Designing a nanobody against a FaeA-like protein

The target is a FaeA-like family protein from Budviciaceae bacteria, possibly a single domain of a longer chain. The site is a largely helical surface, together with a neighbouring strand and loops.

Target sequence: MINNNKTGEKVTKGAMITEEILDTLIEQCAARYAMVKEKVSLSGDISDETLRLIGPTTNDIAEICVINVYQARYYLLKLMEEGRVLKTGVKKGYPLHWWLIGAEK

The binder is a 118-residue nanobody, which starts as: QWQLVESGGGLVQAGGSLRLSCTASGFTFRIPLMGWYRQTAGNEREWVAFISRGGRIRYADSVKGRFTISRDNAKNTVYLQMNSLKPEDTAVYYCATYTASNIFDPSWGQGTPVTVSS

Numbering runs sequentially along each chain and follows no antibody scheme. The nanobody's binding loops, CDR1 to CDR3, gather around a target helix that offers acidic Glu20, Asp23 and Glu27 beside nonpolar Ile26, Ala30 and Ala31. Nothing here is measured: every structure and every effect on binding comes from a model. In each round, a script mutates the best design so far, called the working design.

1. What happens with Ser52→Arg in CDR2, where the binder's serine has no consistent contact with the target? Prediction: the mutation is harmful, and the starting sequence remains the working design. The model cannot place this variant with confidence. A long, charged side chain may be hard to accommodate here, even with acidic target residues nearby.

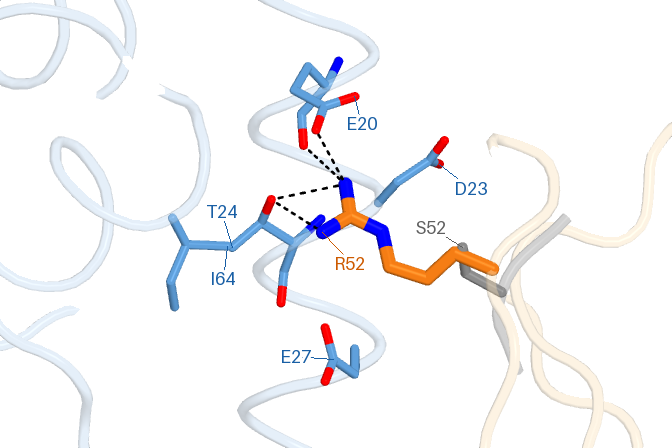
Binder Ser52→Arg, with the old side chain in gray, the new one in orange, and target residues including Asp23, Thr24 and Glu27 in blue. Each close-up shows one of several predicted models, with close polar atoms joined by dashes; the text follows the consensus of the predictions, so the two can differ.

2. Binder Phe104, in CDR3, rests against target Tyr33, Leu42 and Trp99. What does Phe104→Tyr do? Prediction: it scores above the working design and is carried forward. The ring keeps those neighbours and adds a hydrogen bond to Trp99, so the likely benefit is a polar link gained with the aromatic packing intact. Elsewhere, binder Trp47 now meets target Ala34 and Met35, and binder Arg58 meets target Ala31, which may also contribute.

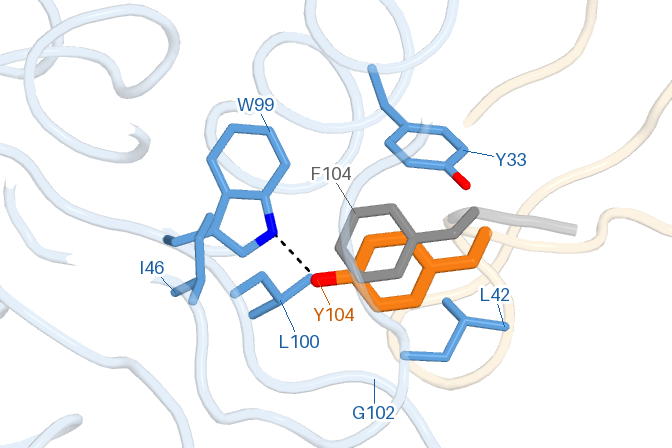
Binder Phe104→Tyr among target Tyr33, Leu42, Trp99 and Leu100.

3. How does Ser101→Gly fare, given that this CDR3 serine shares a backbone-to-backbone hydrogen bond with target Ala103? Prediction: it is harmless, scoring about level with the working design, and is not adopted. Glycine only grazes target Gly102 and Ala103. The salt bridge to target Glu27 passes from binder Arg56 to Arg58, and binder Glu44 comes near the similarly charged target Glu38. The serine appears dispensable.

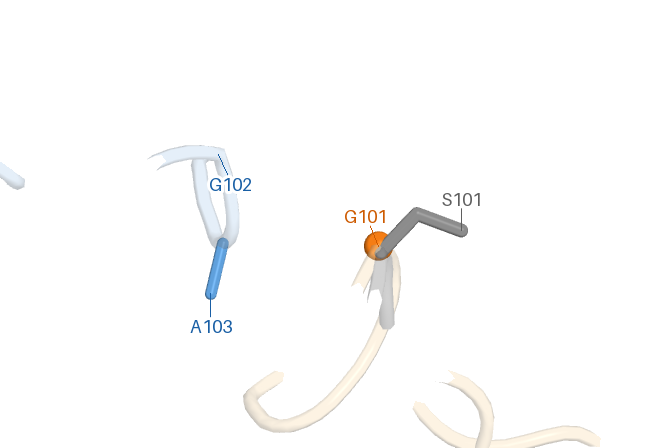
Binder Ser101→Gly beside target Gly102 and Ala103.

4. In CDR1, binder Leu33 lies against target Ile26 and Glu27. What comes of Leu33→Phe? Prediction: the variant scores far below the working design, so leucine stays. No reliable binding arrangement emerges. Phenylalanine is also hydrophobic, which suggests that the trouble is its shape: a broad, rigid ring may not fit this close to the helix.

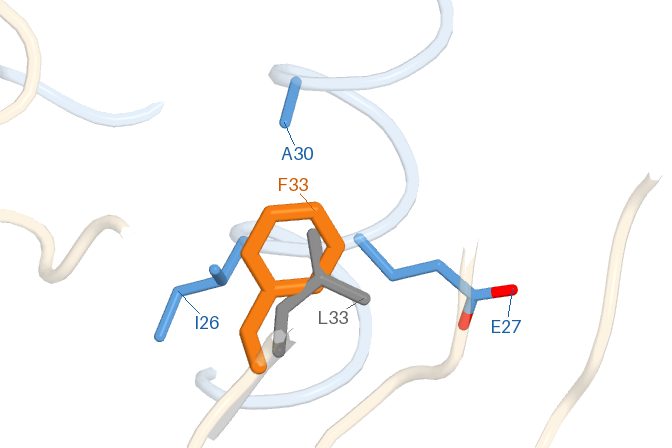
Binder Leu33→Phe, overlaid on the earlier design's pose, with target Ile26, Glu27 and Ala30.

5. What about Leu33→Tyr, replacing the same binder leucine next to target Ile26 and Glu27? Prediction: this is very harmful and is discarded. The model is again unsure where the nanobody sits. Tyrosine's hydroxyl could in principle bond to an acidic neighbour, but that apparently does not make up for the bulk of the ring.

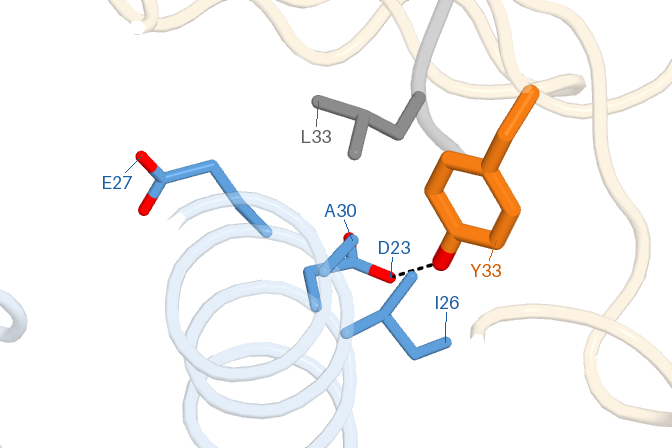
Binder Leu33→Tyr near target Asp23, Ile26, Glu27 and Ala30.

6. Binder Tyr98, in CDR3, covers target Ala30. What is the effect of Tyr98→Gly? Prediction: it falls far below the working design, which keeps its tyrosine. The complex can no longer be modelled confidently. Alanine's small side chain lets a large partner approach the helix closely, so removing the ring probably leaves a gap, and glycine may also loosen the loop.

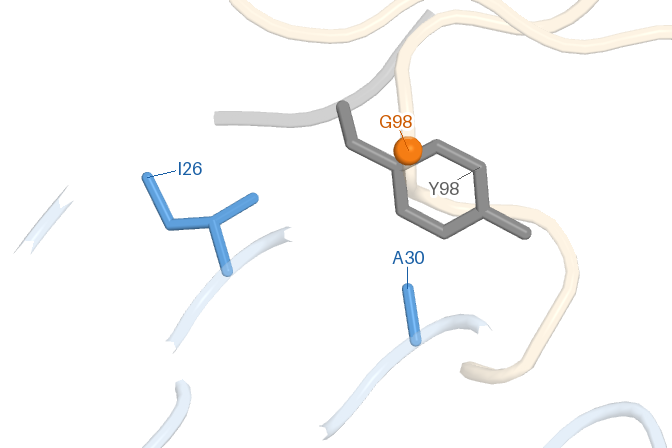
Binder Tyr98→Gly, superimposed on the earlier design's pose, with target Ile26 and Ala30.

7. How does the interface respond to Leu33→Arg, at the binder leucine that touches target Ile26 and Glu27? Prediction: the mutation is strongly harmful and is dropped. Arginine might have paired with Glu27, but there is no dependable structure to show it doing so. Phenylalanine, tyrosine and arginine are all larger than leucine, making limited room a plausible common cause.

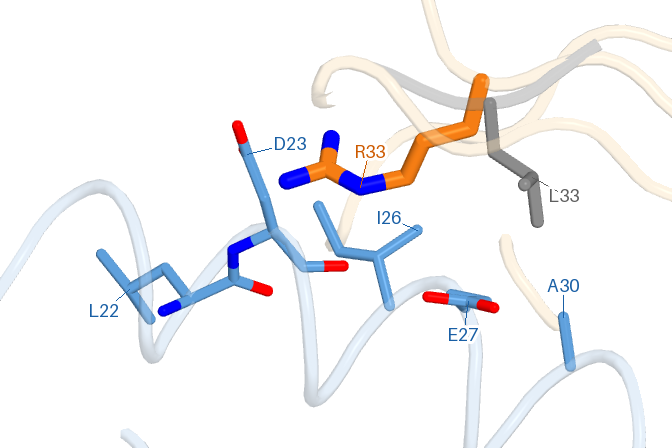
Binder Leu33→Arg, placed on the earlier design's pose, with target Asp23, Ile26, Glu27 and Ala30.

8. What does Tyr98→Asp do at the binder position facing target Ala30? Prediction: it scores far below the working design and is set aside. The nanobody's placement becomes uncertain. Like glycine, aspartate cannot supply the ring's broad surface, and its charge is probably costly against a nonpolar patch.

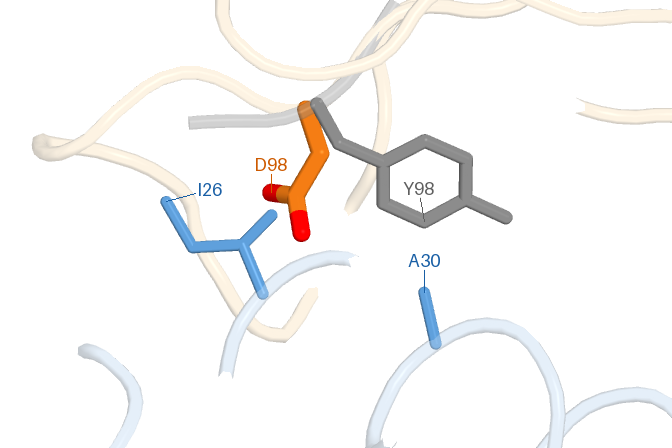
Binder Tyr98→Asp, overlaid on the earlier design's pose, beside target Ile26 and Ala30.

9. Binder Phe50, in CDR2, contacts target Ala30 and Ala31. Where does Phe50→Trp lead? Prediction: the swap is harmless but brings no clear gain, and phenylalanine is retained. Tryptophan lies against target Glu27 and Ala31. Meanwhile binder Trp47 loses target Ala34 and Met35, and binder Arg58 loses Ala31. The larger ring seems to fit by rearranging the local packing.

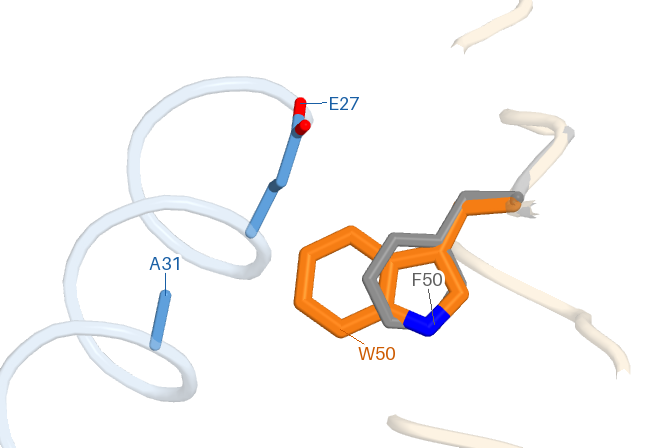
Binder Phe50→Trp, with the old binder laid over the new pose, near target Glu27 and Ala31.

10. What follows from Ile103→Val in CDR3, where the isoleucine touches target Ile26 and Leu100? Prediction: the mutation is helpful and joins Tyr104 in the working design. Valine keeps those partners and also reaches target Ala30. Next door, binder Tyr104 gains contact with target Cys29 and a hydrogen bond to the backbone of target Leu100, although binder Trp47 loses target Ala34. Trimming a carbon while keeping the branched shape may let the loop settle closer.

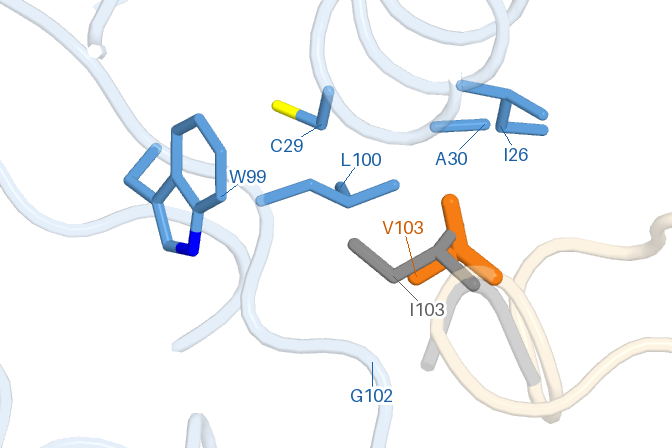
Binder Ile103→Val among target Ile26, Cys29, Ala30 and Leu100.

11. Binder Ser52 still has no regular partner on the target. How does Ser52→Thr compare? Prediction: it scores about the same as the working design, which is unchanged. Threonine touches target Glu27 while binder Arg58 stops packing against it, and binder Arg53 picks up target Glu19. These shifts may roughly cancel.

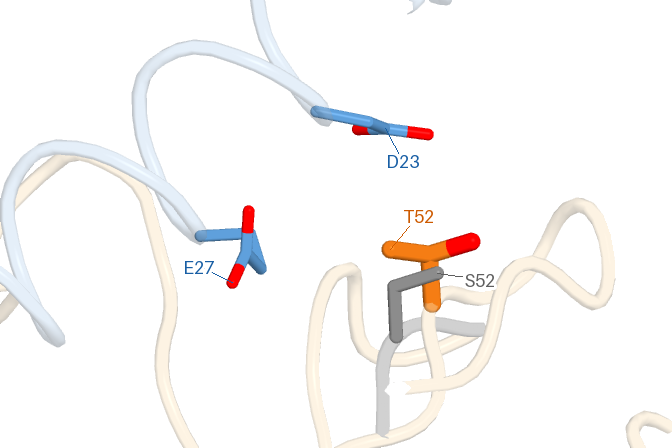
Binder Ser52→Thr beside target Asp23 and Glu27.

12. And what of Ser52→Asn, at that same unengaged binder serine? Prediction: this is harmless too, and is not taken forward. Asparagine just brushes target Asp23, and binder Arg58 forms a salt bridge with target Glu27. Position 52 seems to accept compact polar residues more readily than the long arginine of round 1.

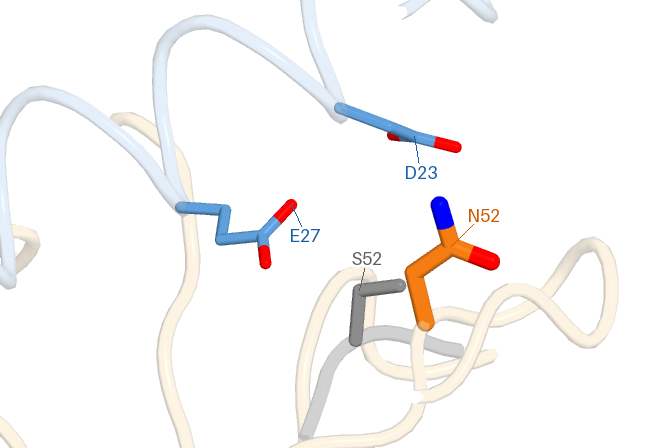
Binder Ser52→Asn beside target Asp23 and Glu27.

13. With Val103 now in the binder, how does Tyr98→Asp fare in place of the ring on target Ala30? Prediction: it is again very harmful, and tyrosine stays. As in round 8, the model finds no convincing complex. Valine's own contact with Ala30 apparently cannot stand in for the ring.

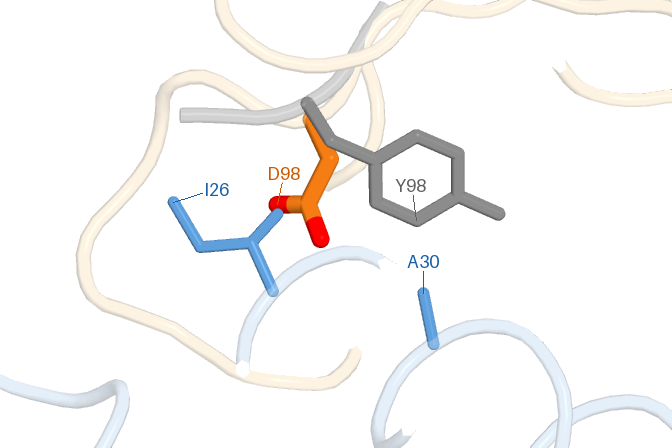
Binder Tyr98→Asp, superimposed on the earlier design's pose, facing target Ile26 and Ala30.

14. Binder Tyr104 now sits among target Cys29, Tyr33, Leu42, Trp99, Leu100 and Gly102, hydrogen bonding to Trp99 and the Leu100 backbone. What does Tyr104→Leu change? Prediction: the variant scores below the working design and is not kept. Leucine holds on to Tyr33 alone. It is shorter and has no hydroxyl, which probably explains the loss of both the wider packing and the hydrogen bonds.

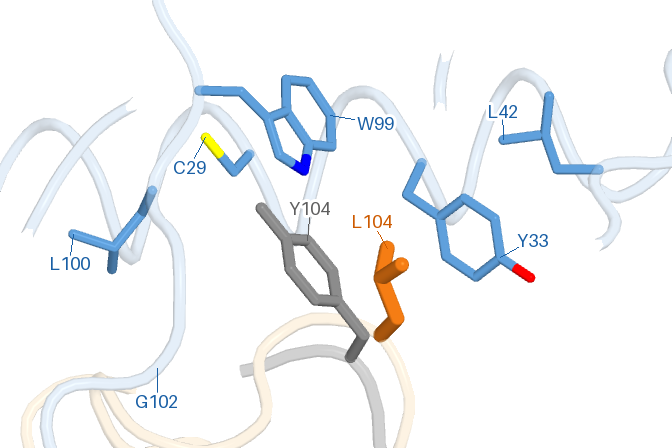
Binder Tyr104→Leu among target Cys29, Tyr33, Leu42, Trp99, Leu100 and Gly102.

15. What happens when Tyr98→Met replaces the binder's ring over target Ala30? Prediction: it is harmful, though less severely than glycine or aspartate, and tyrosine remains. Methionine contacts target Ile26 as well as Ala30. Binder Arg56 gives up its salt bridge with target Glu27 and bonds to the backbone of target Ile64. A flexible nonpolar chain seems to be only a partial substitute for the ring, despite its added neighbour.

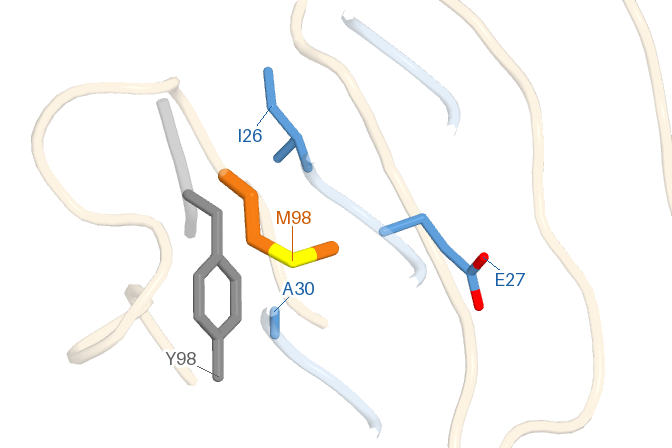
Binder Tyr98→Met near target Ile26, Glu27 and Ala30.

16. Binder Gly54, in CDR2, makes no lasting contact with the target. What is the result of Gly54→Lys? Prediction: it scores far above the working design and is adopted. Lysine forms a salt bridge with target Glu20 and a hydrogen bond to the backbone of target Ile64. The nanobody also shifts: its Arg30 pairs with target Glu20, its Pro32 meets target Asp23, and its Leu33 trades target Ile26 for Ala30. Binder Phe50 leaves Ala30, and binder Arg53 loses a salt bridge with target Glu19. A long, positive side chain probably suits this acidic patch, though its direct bonds cannot be separated from the effect of the shift.

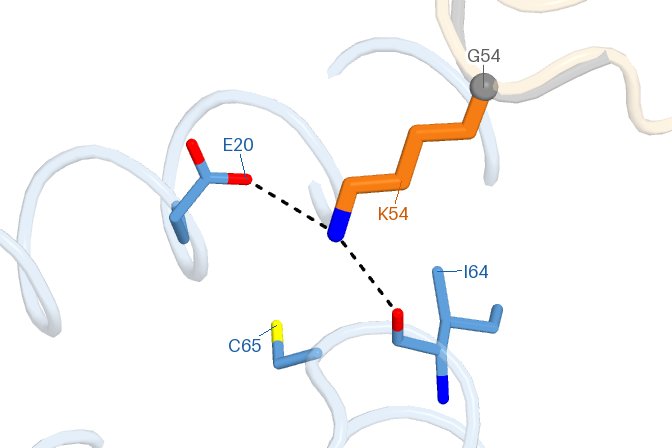
Binder Gly54→Lys, with the old binder laid over the new pose, near target Glu20, Ile64 and Cys65.

The best design overall carries Gly54→Lys/Ile103→Val/Phe104→Tyr. It scores far above the starting nanobody, and its interface is predicted with confidence.

Final sequence: QWQLVESGGGLVQAGGSLRLSCTASGFTFRIPLMGWYRQTAGNEREWVAFISRKGRIRYADSVKGRFTISRDNAKNTVYLQMNSLKPEDTAVYYCATYTASNVYDPSWGQGTPVTVSS

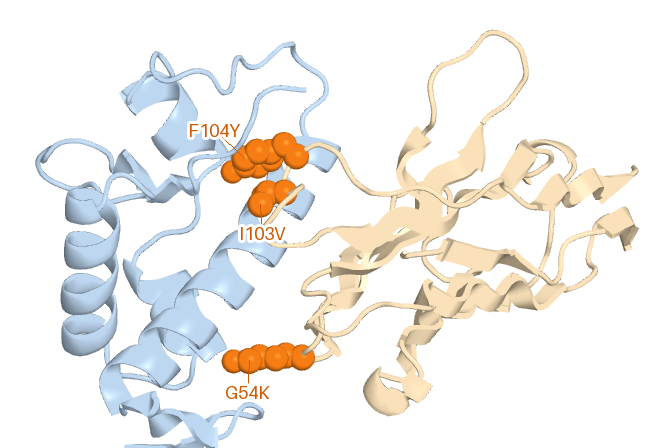
The whole final complex, with the target in pale blue, the binder in pale orange, and side chains that differ from the start as orange spheres.

What does this target want from a binder? Over the middle of the helix, the predictions favor closely fitted packing, with binder Leu33, Tyr98 and Val103 converging on target Ala30. Of the residues tried, that means leucine at 33, an aromatic ring at 98 and the smaller branched side chain at 103. Alongside them, position 104 does best with tyrosine, which both packs and hydrogen bonds around target Trp99. At the acidic patch of target Glu19, Glu20 and Asp23, the predictions favor positive charge, supplied by binder Lys54 together with the original Arg30 and Arg53.

Binder positions 50, 52 and 101 tolerate modest changes with no predicted gain. The model disfavors rings or arginine at 33, arginine at 52, leucine at 104, and the loss of tyrosine at 98, especially to glycine or aspartate. Added positive charge therefore appears to help only where it has room to reach an acidic partner.